Scientist: The target is a putative addiction module antidote protein from Pseudomonadota. Its site combines helices with a loop near the N-terminus, and our binder is an antibody Fv, numbered sequentially along each chain.

Target: MKKEKFSRLDPAEFLETEEEMRLYLQITLEENGIKSFQRALGTVARARGMNELAEKTGLGRQNLYKALTEEANPKIETISKVVEALGMKLTVSA

Starting design: VH: QVQLVESGGGLVKPGGSLRLSCVSSGFDVEDNNMSWVRQAPGGGLEWVANIYAEDNSKYYVDSVKGRFTSSRDNTKNSLFLQLNSLRAEDTGIYYCTRRKPGYMNWGQGTLVTVSS VL: DVVLTQSPLSLPVILGQPASISCRSSQSLVDFIGITLLNWFQQRPGQSPRRLIYKASKRASGVPERFSGSGSGTDFTLEISRVEAEDVGIYYCMQNLYQPYTFGQGTKVEIK

In silico complex, binder last:
Amino acid sequence: MKKEKFSRLDPAEFLETEEEMRLYLQITLEENGIKSFQRALGTVARARGMNELAEKTGLGRQNLYKALTEEANPKIETISKVVEALGMKLTVSA
Amino acid sequence: QVQLVESGGGLVKPGGSLRLSCVSSGFDVEDNNMSWVRQAPGGGLEWVANIYAEDNSKYYVDSVKGRFTSSRDNTKNSLFLQLNSLRAEDTGIYYCTRRKPGYMNWGQGTLVTVSS
Amino acid sequence: DVVLTQSPLSLPVILGQPASISCRSSQSLVDFIGITLLNWFQQRPGQSPRRLIYKASKRASGVPERFSGSGSGTDFTLEISRVEAEDVGIYYCMQNLYQPYTFGQGTKVEIK
Repeated sequence: MKKEKFSRLDPAEFLETEEEMRLYLQITLEENGIKSFQRALGTVARARGMNELAEKTGLGRQNLYKALTEEANPKIETISKVVEALGMKLTVSA
Repeated sequence: QVQLVESGGGLVKPGGSLRLSCVSSGFDVEDNNMSWVRQAPGGGLEWVANIYAEDNSKYYVDSVKGRFTSSRDNTKNSLFLQLNSLRAEDTGIYYCTRRKPGYMNWGQGTLVTVSS
Repeated sequence: DVVLTQSPLSLPVILGQPASISCRSSQSLVDFIGITLLNWFQQRPGQSPRRLIYKASKRASGVPERFSGSGSGTDFTLEISRVEAEDVGIYYCMQNLYQPYTFGQGTKVEIK
């Protein structure tokens, strides 16, 4: 499915606080699944500052941009590093 | 310090073309959502184009679709707006903006006058 | 397109007195995580616009405390608690939830 640029809201324009970012990630994963969550991590990373996140994860800035798209297939370890750098934790619930 | 400096405005006849430039400093254009906003002589403000950092996608207001095209040159830290098939109603001050939650940076604007 | 209707369009004010501007949206400006995407801009004579309020009620950095925003859904208010001479200019509400982003018509504030 192609993204509809004319109808899409870009959360990077309003995500400011950690609580807003956490809520955005949580709702996206729950409602839209893992590939949307992967893109949403990219959106949150840009909102927090890609340079800071690159330093915390030890990944290059361009590698982060590429890894956090719907089309990418990053390792779970990469996703885990990004989530932890954002001050969050992956969990599993029933 | 964040700065955005627009240039390239001027007087042009209907049907003509102009290319506006926005040279930016203090941030990387590549990493920021940017926009063009224009202000008509009567004071009304209109969002003309949004440029999204994530994928370099663009949204244009319907009145300019097919006539205006925005682009960027990351090596020059610059945003451009190509104005084609200009009409009298396109007259106004054109601002380049950087969008962030909680704040927004504006240039000083460049005047476009479309008149016979 | 989302239509924003400001009232009044011309607002004469007295120094030191409160002033209030209304903005009504043609549809709700609350996004899917509960954030209201309504902004207020000020444009002083001869200057570029500047954002005063975002998310309906949050002051942008460097904006004096005399400016406050309120409202939710479709009805919004900008208040200036004590008008100062530098508050002269045109005030716009703006929404950034739906594309295209749209402005209200503007309210011209003058000292009288």

Colleague: All structures and binding effects here are predictions, not experimental findings.

Scientist: Take heavy-chain E54Y with light-chain V30L and Q99E. E54, in CDR-H2, forms salt bridges with target R39 and R46 but lies near acidic D10. V30 has no steady contact, and Q99 grazes the target's N-terminal loop. Does predicted binding strengthen or weaken?

Colleague: Neither; it stays about the same, so the starting design stays. Y54 rests against target D10 and R46, perhaps trading lost salt bridges for less repulsion.

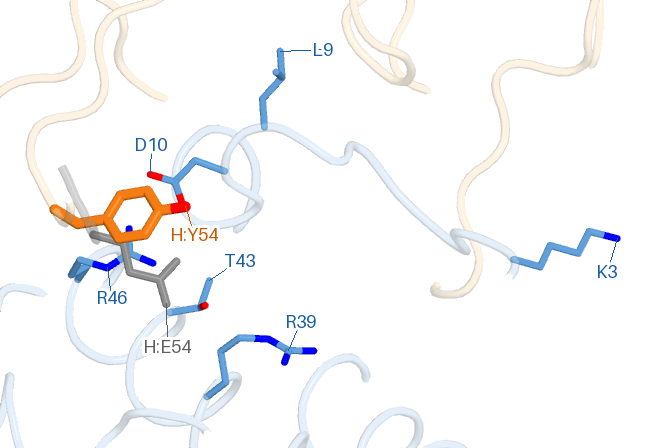
Heavy-chain E54Y near target D10, R39 and R46, with the old side chain gray, the new orange and target residues blue. Each close-up shows one of several predicted models, with close polar atoms joined by dashes; the discussion ignores those that don't recur across predictions.

Scientist: Heavy-chain A53 only brushes target R46. Suppose I claim A53Q binds better. Do you agree?

Colleague: I agree; it is predicted to bind better and becomes the best design so far. Glutamine lies against target R46 and hydrogen-bonds to Y65, so its longer, polar reach probably helps.

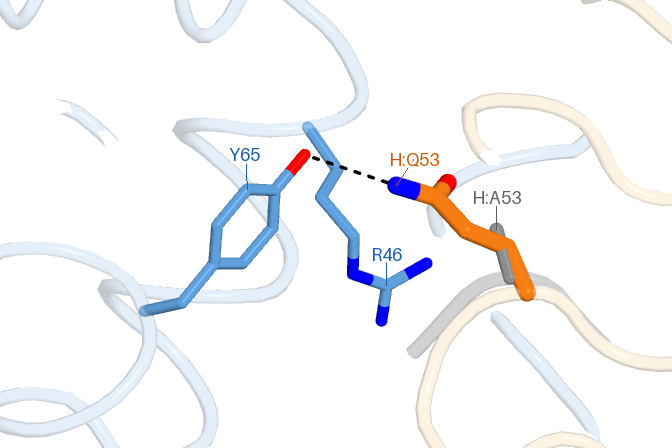
Heavy-chain A53Q beside target R46 and Y65.

Scientist: Light-chain F32, in CDR-L1, touches target L9 and Y24. Is F32W a poorer binder?

Colleague: No, it is modelled as equivalent and is not kept. Tryptophan also reaches target F6, P11 and F14, but the broader contact brings no evident gain.

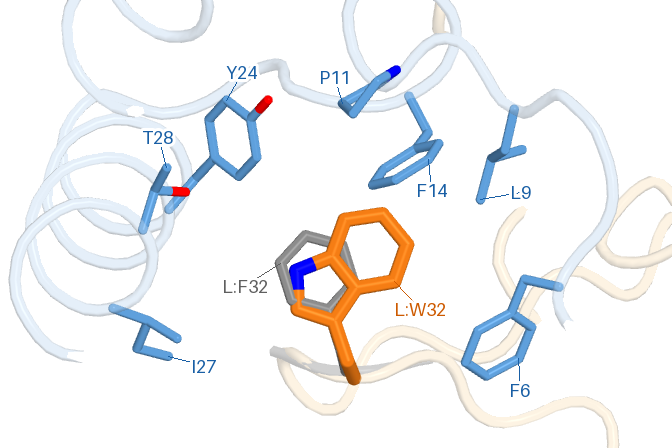
Light-chain F32W among target F6, L9, P11, F14 and Y24.

Scientist: Heavy-chain Q53 contacts target R46 and Y65, while heavy-chain S57 skims target R8. Do Q53P and S57D together strengthen or weaken binding?

Colleague: They are predicted to weaken it and are dropped. D57 pairs with target R8, but P53 cannot hydrogen-bond to target Y65, and heavy-chain E54 loses target R39. Proline may distort the loop.

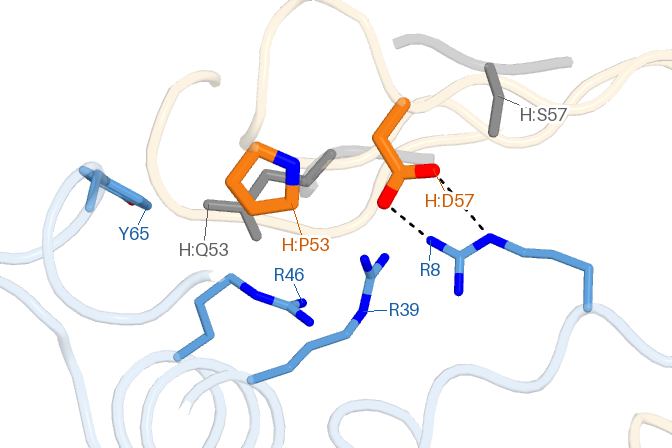
Heavy-chain Q53P and S57D with target R8, R39, R46 and Y65.

Scientist: In CDR-H3, heavy-chain R99 pairs with target E13, and P101 covers target E13 through E16. Light-chain D31 touches target F14. Would you agree that R99K, P101A and D31F make a better binder?

Colleague: Yes, predicted binding improves, and all three carry forward. K99 keeps the salt bridge, A101 forms a backbone hydrogen bond with target E13, and F31 meets target L9 and F14. Alanine has the backbone NH that proline lacks, and phenylalanine should suit a greasy patch better than aspartate, but neither effect is isolated.

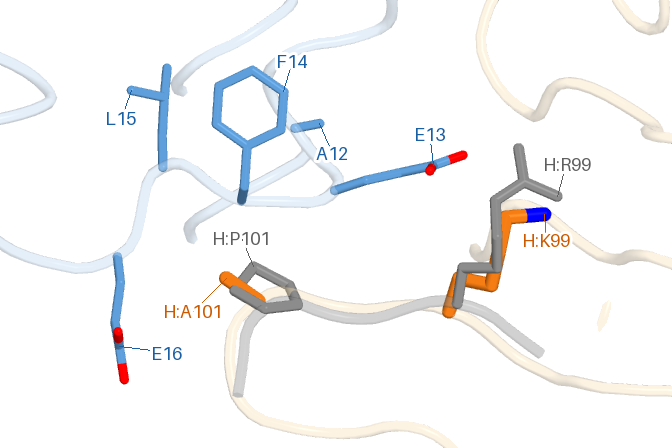
Heavy-chain P101A and R99K along target A12 through E16.

Scientist: Heavy-chain G102 hardly reaches target E16. Does G102S bind more poorly?

Colleague: No, it is computed to be equivalent, so glycine stays. Serine makes the same marginal contact.

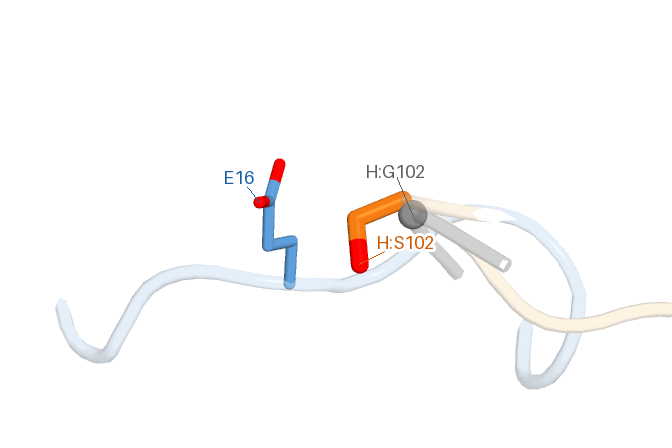
Heavy-chain G102S near target E16.

Scientist: Consider heavy-chain K99R and K100G with light-chain Y98Q. K99 pairs with target E13, K100 hydrogen-bonds to the target's R46 backbone, and Y98 grazes target S7. Stronger or weaker?

Colleague: Neither; predicted binding holds level, and none is kept. R99 preserves the salt bridge, while G100 loses the hydrogen bond and Q98 has no steady contact. New contacts elsewhere may compensate.

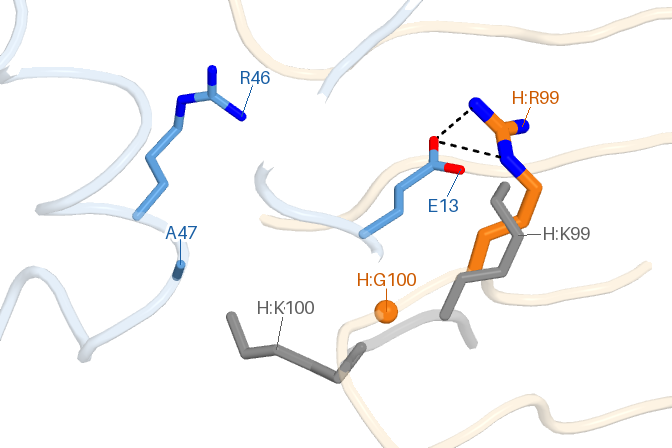
Heavy-chain K100G and K99R with target E13, R46 and A47.

Scientist: Heavy-chain A101 bonds to the target's E13 backbone, and light-chain F32 now touches target L23, Y24 and I27. Say I claim A101P with F32K binds better.

Colleague: I disagree; the prediction is about equal, so nothing changes. Proline exchanges that bond for packing, and K32 still lies against target Y24 and I27, suggesting that a ring is optional there.

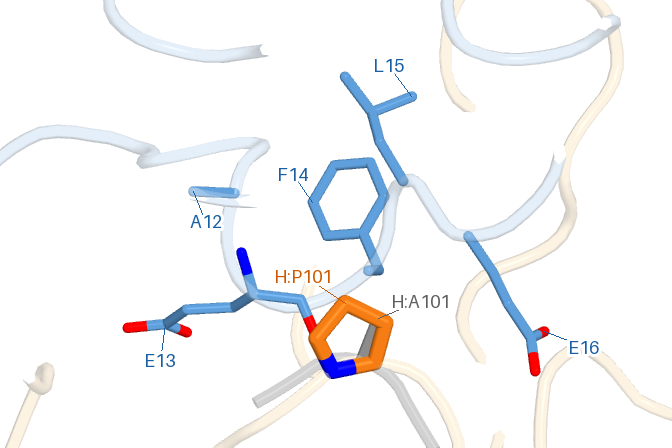
Heavy-chain A101P beside target A12 through E16.

Scientist: Heavy-chain Y52 sits against target R8 and D10, and S57 hydrogen-bonds to that arginine. Is the heavy-chain Y52I and S57P variant poorer?

Colleague: Yes, it is predicted to be far poorer and is discarded. Both positions largely lose contact, and heavy-chain E54 loses its bridges to target R8 and R39. Removing the ring, constraining the backbone, or both may unsettle CDR-H2.

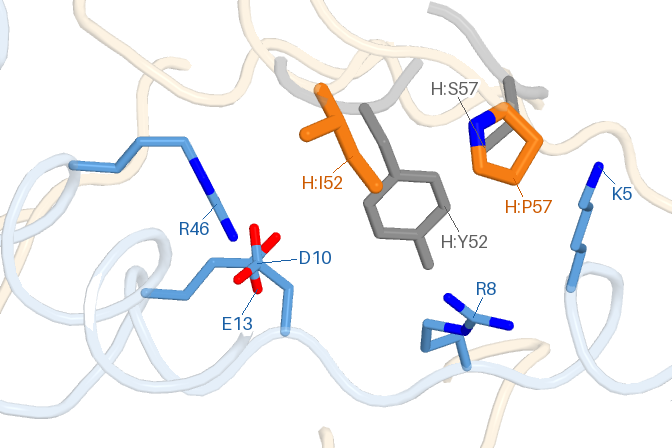
Heavy-chain Y52I and S57P near target R8, D10 and R46.

Scientist: Heavy-chain E54 pairs with target R8, R39 and R46, and A101 has its backbone bond to target E13. Do heavy-chain E54Y and A101P strengthen or weaken binding?

Colleague: Neither, by prediction, so both are left behind. Y54 contacts target D10 and R46, and P101 covers target E13 through E16. Packing may offset the lost polar bonds.

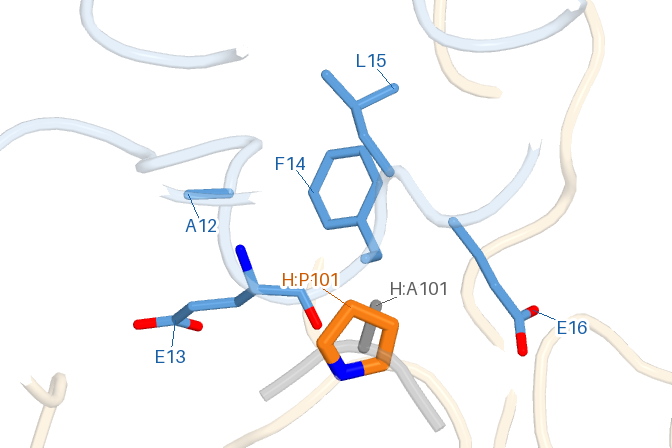
Heavy-chain A101P with target E13, F14, L15 and E16.

Scientist: Now heavy-chain E54Q, S57E and K99Y. The original residues engage the target's arginine cluster, R8 and E13, respectively. I claim better binding; agree or disagree?

Colleague: Disagree; modelled binding is about equal, and the best design so far stands. Q54 hydrogen-bonds to target R46, E57 has no steady partner, and Y99 just brushes target E13. The lost salt bridges seem dispensable here.

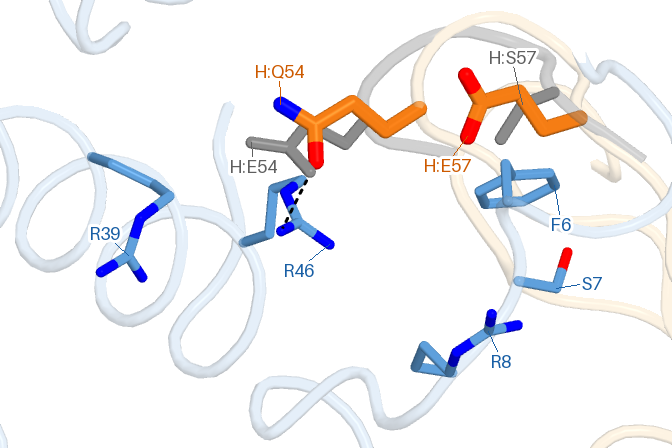
Heavy-chain E54Q and S57E near target R8, R39 and R46.

Scientist: Heavy-chain Q53 still contacts target R46 and Y65. Is Q53P alone a poorer binder?

Colleague: Yes, far poorer in the prediction, so glutamine stays. The hydrogen bond to target Y65 disappears, as do the bonds from heavy-chain N33 to target D10 and heavy-chain E54 to target R39. That spread suggests proline disturbs the surrounding backbone.

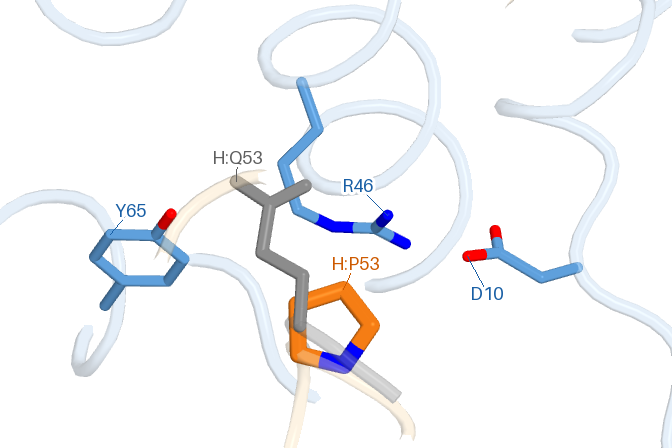
Heavy-chain Q53P with target D10, R46 and Y65.

Scientist: Heavy-chain E30 pairs with target R61, heavy-chain Y52 touches target R8 and D10, and light-chain L37 meets target F14. Do E30W, Y52D and L37Y strengthen or weaken binding?

Colleague: They are predicted to weaken it greatly and are rejected. The variant cannot be placed reliably on the target, so its contacts are unknown. Aspartate near target D10 could be repelled, but any of the substitutions might contribute.

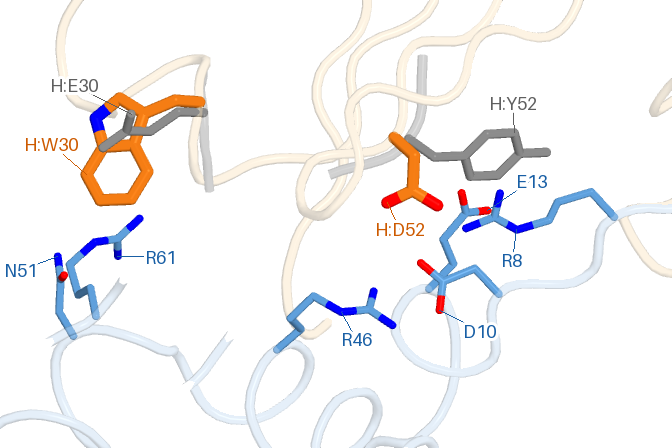
Heavy-chain Y52D and E30W laid onto the earlier design's pose, near target R8, D10 and R61.

Scientist: Heavy-chain E30 bridges to target R61, and light-chain F32 touches target L23, Y24 and I27. Would you agree that E30F with F32Q binds better?

Colleague: I would; predicted binding improves, and both are kept. F30 scarcely reaches target R61, while Q32 stays against target Y24 and hydrogen-bonds to T28. A polar partner at the hydrophobic patch's edge may help, though contacts also shift elsewhere and neither substitution is isolated.

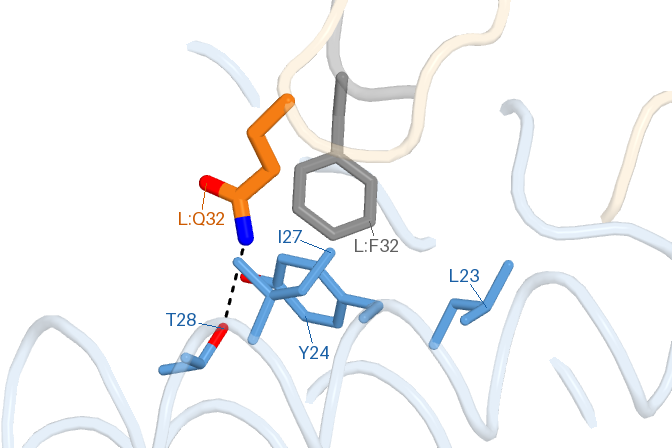
Light-chain F32Q beside target L23, Y24, I27 and T28.

Scientist: Take heavy-chain E54Y and A101P with light-chain Q99E. E54 holds the target's arginines, A101 bonds to the backbone of target A12 and E13, and Q99 now hydrogen-bonds to target S7 and R8. Is this variant poorer?

Colleague: Yes, it is predicted to be poorer and is dropped. The new residues pack against the target without those polar bonds, and heavy-chain Q53 and light-chain Q32 lose their hydrogen bonds too. Each substitution was tolerated in earlier combinations, so the cost may reflect this combination or the newly formed contacts.

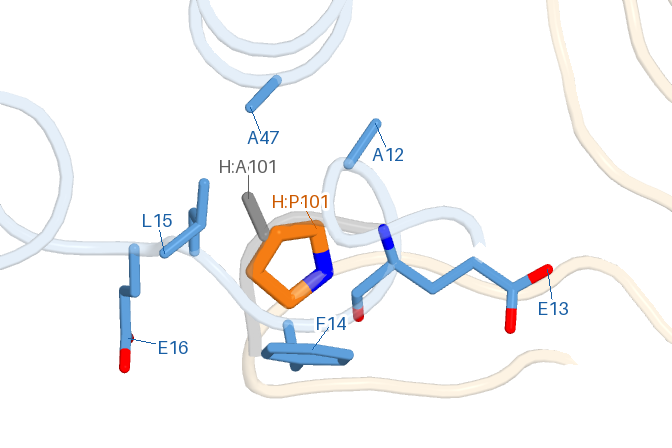
Heavy-chain A101P with target A12 through E16 and A47.

Scientist: Which design is best overall?

Colleague: The one carrying heavy-chain E30F, A53Q, R99K and P101A with light-chain D31F and F32Q. It is predicted to bind far better than the start, with a confidently modelled interface.

Final design: VH: QVQLVESGGGLVKPGGSLRLSCVSSGFDVFDNNMSWVRQAPGGGLEWVANIYQEDNSKYYVDSVKGRFTSSRDNTKNSLFLQLNSLRAEDTGIYYCTRKKAGYMNWGQGTLVTVSS VL: DVVLTQSPLSLPVILGQPASISCRSSQSLVFQIGITLLNWFQQRPGQSPRRLIYKASKRASGVPERFSGSGSGTDFTLEISRVEAEDVGIYYCMQNLYQPYTFGQGTKVEIK

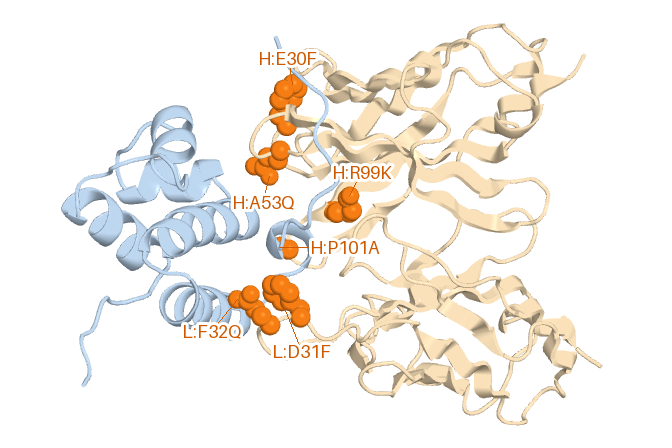
The final complex, with the target pale blue, the binder pale orange and side chains differing from the start as orange spheres.

Scientist: What does this target want from a binder?

Colleague: In the heavy chain, the predictions favor glutamine at 53 reaching target R46 and Y65, the only gain traced to one substitution. They also favor keeping aromatic Y52 against target R8 and D10. Heavy-chain E54 and K99 complement the target's charges, and A101 bonds to its backbone, although all three tolerate replacement in some combinations.

In the light chain, the favored design sets hydrophobic F31, I33, I35 and L37 against the patch around target F14 and Y24. Glutamines at 32 and 99 supply hydrogen bonds, and lysines at 55 and 58 face the target's acidic E16 and E20 region.

Above all, the predictions argue against proline at heavy-chain 53. They also suggest caution in replacing heavy-chain Y52, putting proline at heavy-chain 57, or exchanging several established polar bonds for packing alone.